Mutants of an antibody Fv directed at a PRC-barrel domain-containing protein

The target was a PRC-barrel domain-containing protein from Pseudonocardiales.

Target sequence: MLFSEARRRDVVSTDTATRVARVDGFVVAAGPARVVLLRLGKVAGEGSLLSWEDLEGFGPDAATIADVSVIRTPHDEMEKRADSRELEIMGKRVITERGDELGNITDVDFDLDTGAVTTFLTRKEAIAADRLIGHGRYAVVVST

Starting Fv, with the heavy chain (HC) and light chain (LC) each numbered sequentially: VH: QITLKESGPTLVKPTQTLTLTCTFSGFSSSTDGMGASWIRQPPGKALEWLASIGSFNIKDYNPSLKSRLTVTKDTSKNQVVLTMTNMDPVDTATYYCARSNGGLLKYWGQGTLVTVSS VL: DIQMTQSPSSLSTSVGDRVTITCRASQDIDDYLAWYQQKPGKAPKLLIYDAKFLHSGVASRFSGSGSGTDFTFTISSLQPEDVATYFCQQLESDLATFGQGTKLEIK

Predicted complex (target, then binder):
């Protein structure tokens, strides 16, 4: 599944069978490359962040949660950076440890069941996500 | 790969109810959602969103037209249906269905011109 | 309701020229903006989503930028096949709102 296709999916609370939010962004962590947080928009209540492990599922029609209590406000500096979009990798430059530029991320391929990130896509090439070392405001860094 | 086709009457009299059907093909229900939107365009004018239907049959309607609109989905037939009551000559437009994901309209049908005339 | 104001309403320019079209939202819509191309007698076609990302199969001469309330659509070098009407659409609210369109013609 691509981030561009998974973005804007409804977040449905299964306890009420209602839309409570929409997926707006993804936070990827290294070692291994995986989705750890979802940033949510149009939240019906409070909060903006959802941990990957608090999903009941991520299907073709919606992402599902048990109830709205799993949607959080930022608790620490990492979550504040996530909420401000600083940690989102779509559009960022990809560089190697040696400083070679590989292009900008146009999409990300991941497993809907596990959240495992498999591939970073650029206009020129597909980059294996197991090369991910880290990312910051300006770039995503991959191993040579 | 997903294609959409609008079907229904091309001529409707004032006060009648319009029913349009959008049929999806090239579609896998196990991997693709059936989120859809209906949009109309009067001749020479801007696009106007009418309704959307998405996950768990969650529906959104243009508030100015909400009392006249109903959108439904039949996954067994790969169809989305729009019903619009009390048609008027000002409703003459090309009606489009589109594959909708969070409001983003990735794939559009060819459109069908509906003329409302006595 | 979020209002989308598009400018110019029409534009006539030469093949090879740089074309710039703008959209302004009545309130902050973050990057939730799409651009569509509509050729005469055809359905609209998605070009750009999330303000700046090209949809699959879209030529690289098309680009988008902006966030918040001010957005720009650019054709770096106009081609004859780019004659169309261009629309922006906000995606922040469930009430899909379109700009009024910009008709692009070649001199």
């Amino acid at each position: 599944m691509l981030f561009s296709e998974a973005r804007r999916r409804d977040v449905v609370s299964t306890d009420t069978a209602t839309r409570v939010a929409r997926v707006d962004g993804f936070v990827v962590a290294a070692g291994p490359a995986r989705v750890v947080l979802l940033r949510l928009g149009k939240v019906a209540g409070e909060g903006s962040l959802l941990s990957w492990e608090d999903l009941e599922g991520f299907g073709p029609d919606a992402a599902t949660i048990a109830d709205v209590s799993v949607i959080r406000t930022p608790h620490d500096e990492m979550e504040k950076r996530a909420d401000s979009r600083e940690l989102e990798i779509m559009g960022k430059r990809v560089i190697t440890e040696r400083g070679d530029e590989l292009g900008n991320i146009t999409d990300v391929d991941f497993d809907l069941d596990t959240g495992a990130v498999t591939t970073f896509l650029t206009r020129k090439e597909a980059i294996a996500a197991d090369r991910l070392i880290g990312h910051g405001r300006y770039a995503v860094v991959v191993s040579t | 790969q997903i294609t959409l086709k609008e079907s229904g009457p091309t001529l409707v009299k004032p006060t009648q109810t319009l029913t349009l059907t959008c049929t999806f093909s090239g579609f896998s229900s196990s991997t693709d959602g059936m989120g859809a939107s209906w949009i109309r365009q009067p001749p020479g004018k801007a696009l106007e969103w009418l309704a959307s239907i998405g996950s768990f049959n969650i529906k959104d309607y243009n508030p100015s037209l909400k009392s006249r609109l109903t959108v439904t989905k039949d996954t067994s037939k790969n169809q989305v249906v729009l019903t619009m009551t009390n048609m008027d000559p000002v409703d003459t437009a090309t009606y489009y269905c589109a594959r909708s994901n969070g409001g983003l309209l990735k794939y559009w049908g060819q459109g069908t011109l509906v003329t409302v005339s006595s | 309701d979020i209002q989308m104001t598009q400018s110019p309403s029409s534009l006539s320019t030469s093949v090879g020229d740089r074309v710039t079209i703008t959209c302004r939202a009545s309130q902050d819509i973050d990057d939730y903006l799409a651009w569509y191309q509509q050729k005469p007698g055809k359905a609209p076609k998605l070009l750009i989503y999330d303000a700046k990302f090209l949809h699959s199969g879209v030529a690289s001469r098309f680009s988008g930028s902006g966030s918040g309330t001010d957005f720009t659509f650019t054709i770096s070098s106009l081609q004859p096949e780019d004659v169309a009407t261009y629309f922006c659409q906000q995606l922040e609210s469930d009430l899909a709102t379109f700009g009024q369109g910009t008709k692009l013609e070649i001199k």

All structures and effects on binding described here came from calculation rather than experiment.

The first mutant combined LC Asp31 to Ser with LC His55 to Gln. In the starting Fv, Asp31 in CDR-L1 formed salt bridges with target Arg7 and Arg85, while His55 in CDR-L2 had no lasting contact with the target. The mutant was predicted to bind more tightly and became the parent sequence. LC Ser31 made only a hydrogen bond to target Arg85, and LC Gln55 found no stable partner. Elsewhere, HC Phe56 gained packing against target Thr64, but the contacts at the mutated sites did not explain the improvement.

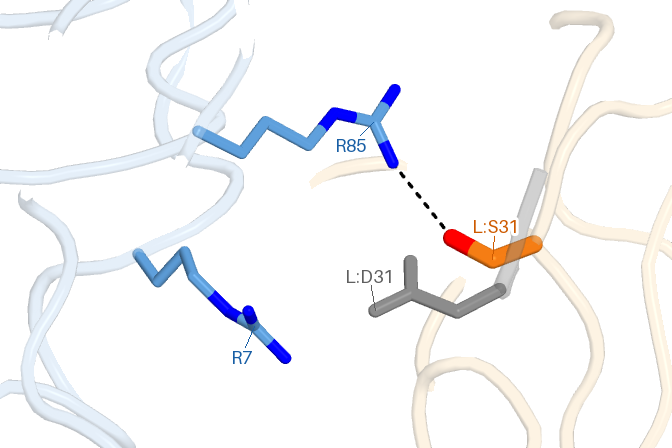
LC Asp31 to Ser beside target Arg7 and Arg85, with the old side chain in gray, the new one in orange and target residues in blue. Here and below, any dashes link polar atoms that lie close in one sampled model; the description keeps to bonds found in a majority of the models.

HC Ser30 to Glu was next paired with LC Asp30 to Asn. The serine, in CDR-H1, only grazed target Pro60, whereas the aspartate, in CDR-L1, formed a salt bridge with target Arg85. Predicted affinity fell sharply, and the pair was set aside. HC Glu30 and LC Asn30 made only marginal contact with those same residues, and CDR-H3 lost interactions with target Ser4, Glu5 and Arg8. One possible cause was that neither LC position 30 nor 31 now offered a negative charge to the nearby target arginines.

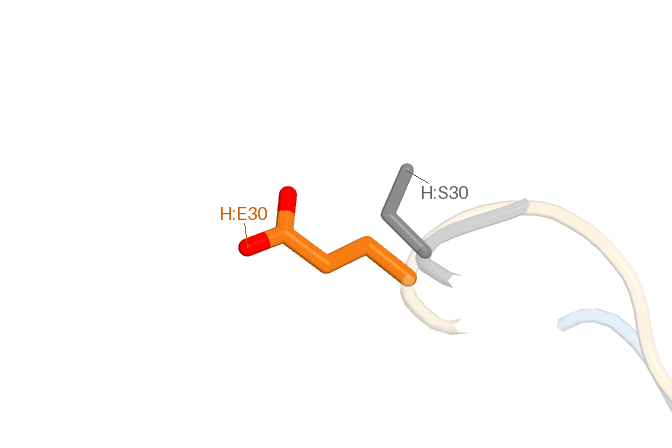
HC Ser30 to Glu, with no target residue near enough to be drawn.

LC Ser31, hydrogen-bonded to target Arg85, was then returned to Asp. This mutation was computed to be favorable and was carried forward. The salt bridges to target Arg7 and Arg85 reappeared, and LC Tyr32 gained contacts with target Arg7 and Arg8, suggesting that a carboxylate suited this basic patch better than a hydroxyl. The new parent sequence differed from the start only by LC His55 to Gln, so the earlier gain could be traced to that mutation, presumably acting indirectly.

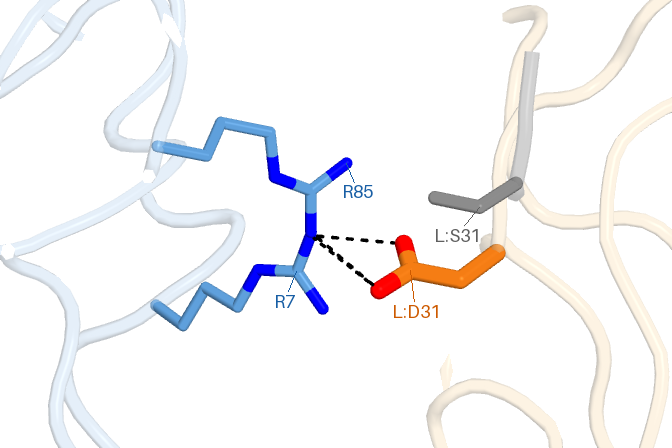
LC Ser31 to Asp, shown with target Arg7 and Arg85.

Another mutant carried HC Gly33 to Ala and LC Glu92 to Lys. The glycine, in CDR-H1, lay at the edge of target Pro60 and Asp61. The glutamate, in CDR-L3, formed a salt bridge with target Arg22 and used its backbone to hydrogen-bond to target Arg22 and Lys42. The combination was expected to reduce affinity and was not kept. HC Ala33 packed against target Pro60 and made a backbone hydrogen bond to target Asp61, but LC Lys92 retained only the bond to target Lys42. Placing a positive charge among basic residues was the likelier problem, although neither mutation was tested alone.

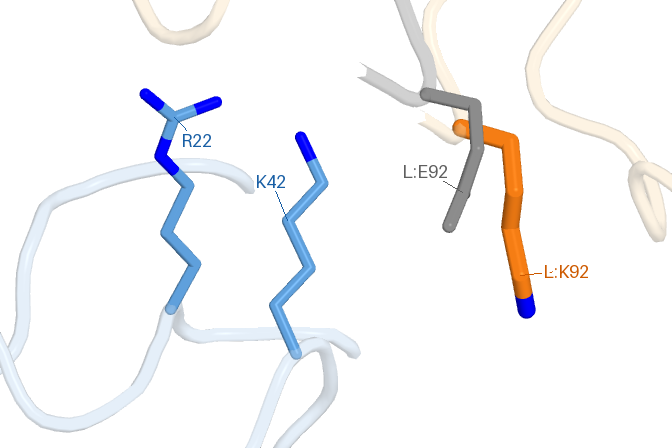
LC Glu92 to Lys, shown with target Arg22 and Lys42.

HC Gly33 to Tyr was tested with HC Lys106 to Gly, which replaced a CDR-H3 residue salt-bridged to target Glu5. Predicted affinity was essentially unchanged, and the parent sequence stayed in place. HC Tyr33 rested against target Arg9 and Asp61, HC Gly106 made no persistent contact, and HC Arg99 took over the pairing with target Glu5. The gains and losses may have roughly cancelled.

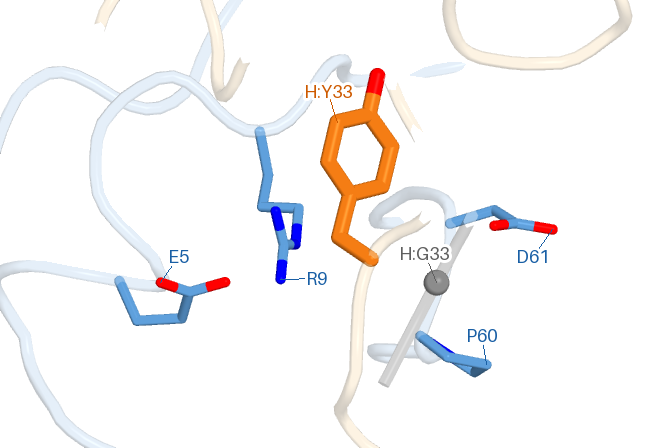
HC Gly33 to Tyr, shown with target Glu5, Arg9, Pro60 and Asp61.

HC Asn101 to Asp altered a CDR-H3 residue that hydrogen-bonded to the backbone of target Glu5. The mutation was predicted to be harmful and was dropped. HC Asp101 lost that bond and only brushed target Arg8 and Arg9. An amide can donate a hydrogen bond to a backbone carbonyl and a carboxylate cannot, which probably mattered more than any attraction to the arginines.

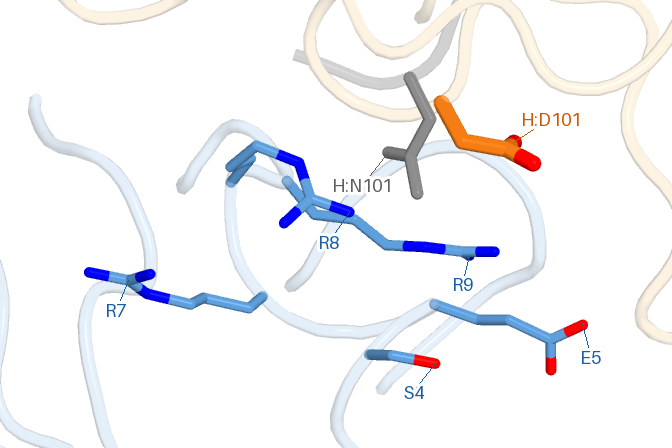
HC Asn101 to Asp, shown with target Ser4, Glu5, Arg7, Arg8 and Arg9.

HC Asn101 to Tyr replaced the same hydrogen-bonding residue with an aromatic one. This mutant was predicted to bind more weakly than the parent sequence, so the asparagine remained. The tyrosine lay against target Glu5 without bonding to its backbone, and LC Tyr32 lost its packing against target Asp24. Both substitutions were consistent with a preference for a small, precisely placed hydrogen-bonding group.

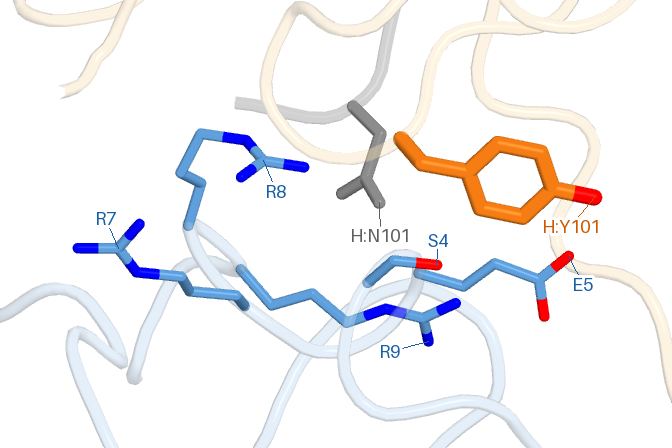
HC Asn101 to Tyr, shown with target Ser4, Glu5, Arg7, Arg8 and Arg9.

LC Asp50 to Asn was examined in CDR-L2, where the aspartate packed against target Arg7 and formed salt bridges with target Arg7 and Arg8. The mutation was computed to be strongly unfavorable and was discarded. LC Asn50 preserved the packing but neither salt bridge, and the pairing of LC Asp94 with target Lys42 also disappeared. Because Asp and Asn are nearly the same size, the loss most plausibly reflected the missing charge.

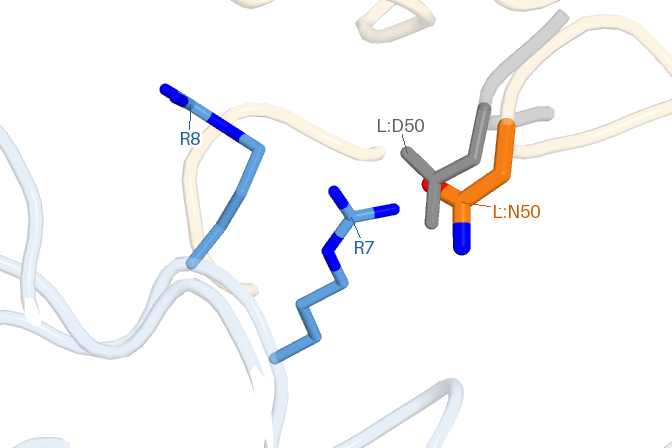
LC Asp50 to Asn, shown with target Arg7 and Arg8.

HC Ser30 to Glu and LC Asp30 to Asn were then introduced again, now with Asp at LC position 31. As before, the serine skimmed target Pro60 and LC Asp30 was salt-bridged to target Arg85. Predicted affinity rose, and this mutant became the parent sequence. HC Glu30 had no stable contact, LC Asn30 scarcely reached target Arg85, and the backbone of LC Leu91 gained a hydrogen bond to target Arg22. LC Asp31, still paired with target Arg7, may have made the neighboring charge dispensable. That would account for the pair being tolerated in this background, although the contacts did not clearly explain a benefit.

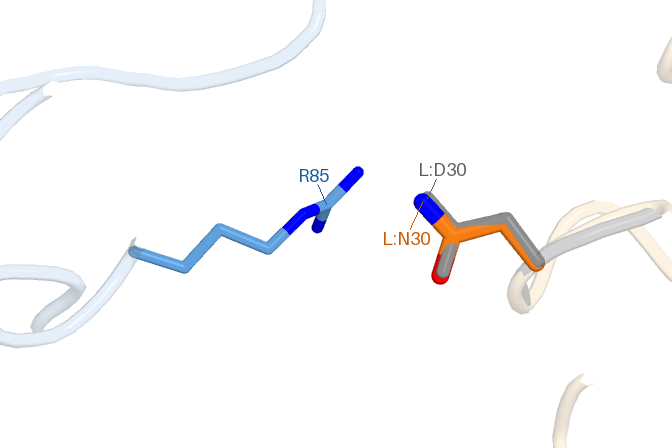
LC Asp30 to Asn, shown with target Arg85.

LC Asp31 to Ile was combined with LC Glu92 to Asp, replacing residues that formed salt bridges with target Arg7 and Arg22, respectively. The pair was expected to reduce affinity greatly and was not retained. LC Ile31 made only glancing contact with target Arg7 and Arg85, LC Asp92 kept just its backbone bond to target Lys42, and LC Tyr32 lost contacts with target Arg7, Arg8 and Arg22. Removing one carboxylate and shortening the reach of the other could both have contributed.

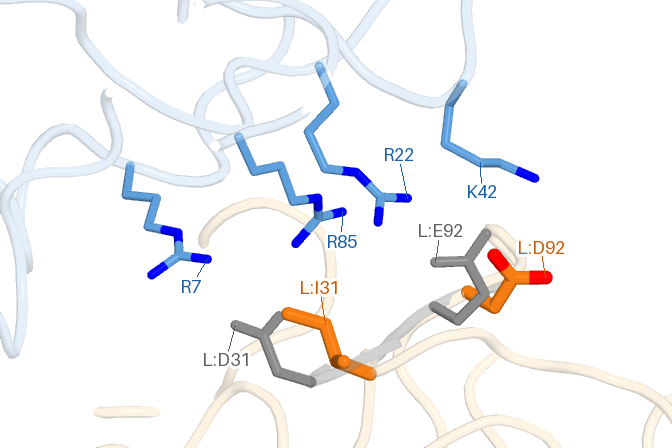
LC Glu92 to Asp and LC Asp31 to Ile, shown with target Arg7, Arg22, Lys42 and Arg85.

LC Tyr32 to Asn changed a CDR-L1 residue that packed against target Arg7, Arg8 and Arg22 and hydrogen-bonded to target Arg22 and Asp24. Predicted affinity fell, and the tyrosine was kept. LC Asn32 formed hydrogen bonds with target Arg7 and Arg8, but these apparently did not replace the broad surface that an aromatic ring offers to arginine side chains.

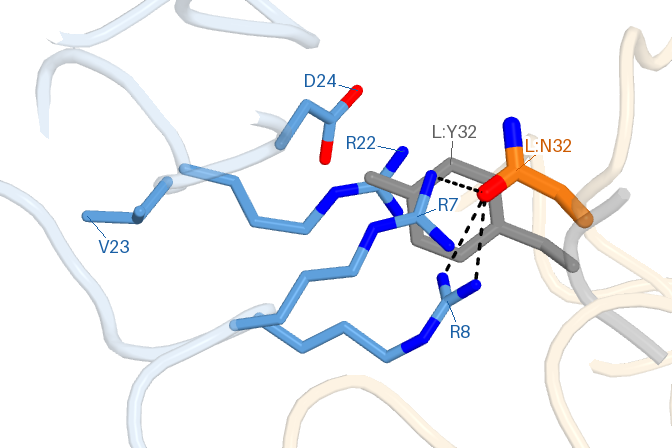
LC Tyr32 to Asn, shown with target Arg7, Arg8, Arg22, Val23 and Asp24.

LC Tyr32 to Arg and LC Glu92 to Trp together replaced residues whose contacts converged on target Arg22. This mutant was predicted to bind far more weakly and was rejected. Its position on the target could not be modelled reliably, so no new contacts could be assigned. Charge repulsion and added bulk were plausible causes, but remained conjecture.

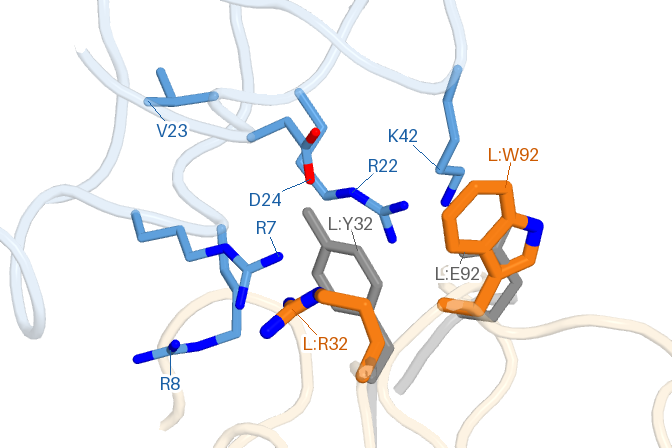
LC Tyr32 to Arg and LC Glu92 to Trp, superimposed on the pose of the parent sequence, with target Arg7, Arg8, Arg22, Val23, Asp24 and Lys42.

HC Phe56 to Leu was paired with LC Asn30 to Phe. HC Phe56, in CDR-H2, sat against target Val12 and Thr64, while LC Asn30 lay at the fringe of target Arg85. The combination was computed to be unfavorable, leaving the parent sequence unchanged. HC Leu56 packed against target Asp61 instead, and LC Phe30 remained peripheral. Loss of the aromatic contact seemed the likelier cause, though the two effects were not separated.

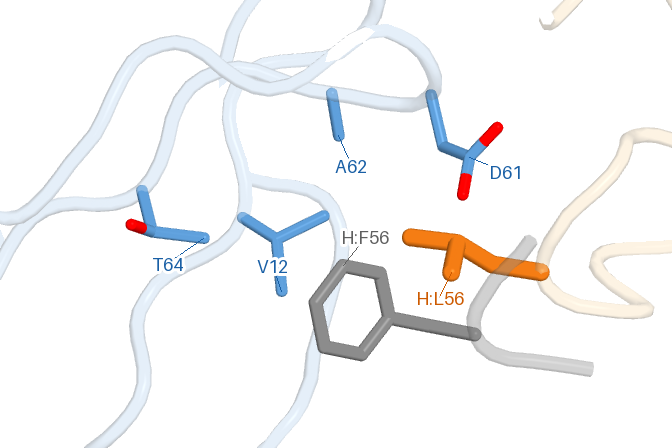
HC Phe56 to Leu, shown with target Val12, Asp61, Ala62 and Thr64.

LC Asp31 to Thr was tested with LC Asp94 to Phe. The former aspartate was salt-bridged to target Arg7, and the latter, in CDR-L3, to target Arg19 and Lys42. The mutations were predicted to be very harmful together and were not adopted. LC Thr31 held no consistent contact, and LC Phe94 lay against target Arg19 and Lys42. That packing was probably a poor exchange for the ionic interactions lost at both sites.

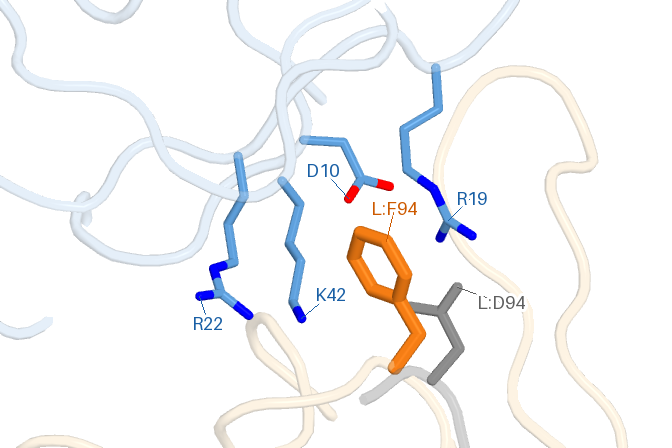
LC Asp94 to Phe, shown with target Asp10, Arg19, Arg22 and Lys42.

The best design overall carried HC Ser30 to Glu, LC Asp30 to Asn and LC His55 to Gln. It was predicted to bind much more tightly than the starting Fv, and its interface was modelled with confidence.

Final sequence: VH: QITLKESGPTLVKPTQTLTLTCTFSGFSSETDGMGASWIRQPPGKALEWLASIGSFNIKDYNPSLKSRLTVTKDTSKNQVVLTMTNMDPVDTATYYCARSNGGLLKYWGQGTLVTVSS VL: DIQMTQSPSSLSTSVGDRVTITCRASQDINDYLAWYQQKPGKAPKLLIYDAKFLQSGVASRFSGSGSGTDFTFTISSLQPEDVATYFCQQLESDLATFGQGTKLEIK

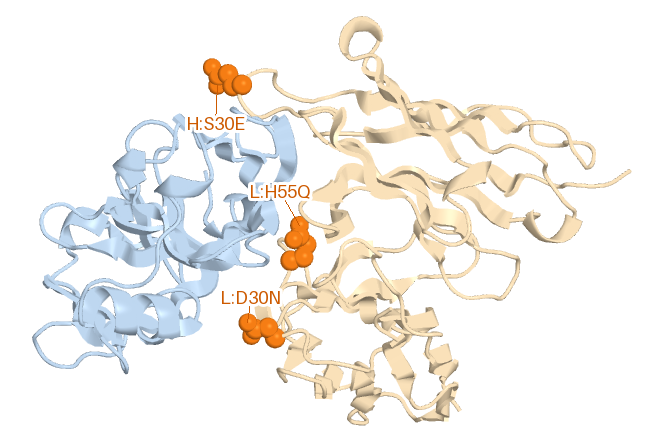
The final complex, with the target in pale blue, the Fv in pale orange and the side chains that differ from the start as orange spheres.

Overall, the predictions favored an acidic light-chain surface facing the basic residues of the target: LC Asp31 at target Arg7, LC Asp50 at target Arg7 and Arg8, LC Glu92 at target Arg22, and LC Asp94 at target Arg19 and Lys42. They also favored an aromatic LC Tyr32 among the target arginines, an amide at HC Asn101 for the backbone of target Glu5, and an aromatic HC Phe56 against target Val12 and Thr64. Support for LC Glu92, LC Asp94 and HC Phe56 came only from double mutants. Outside the main contacts, Gln was preferred to His at LC position 55, and HC Glu30 with LC Asn30 was predicted to be helpful only alongside LC Asp31. The predictions argued against neutralizing, reversing or shortening the key acidic side chains, shrinking the two aromatic residues, or trading the HC Asn101 hydrogen bond for extra charge or bulk.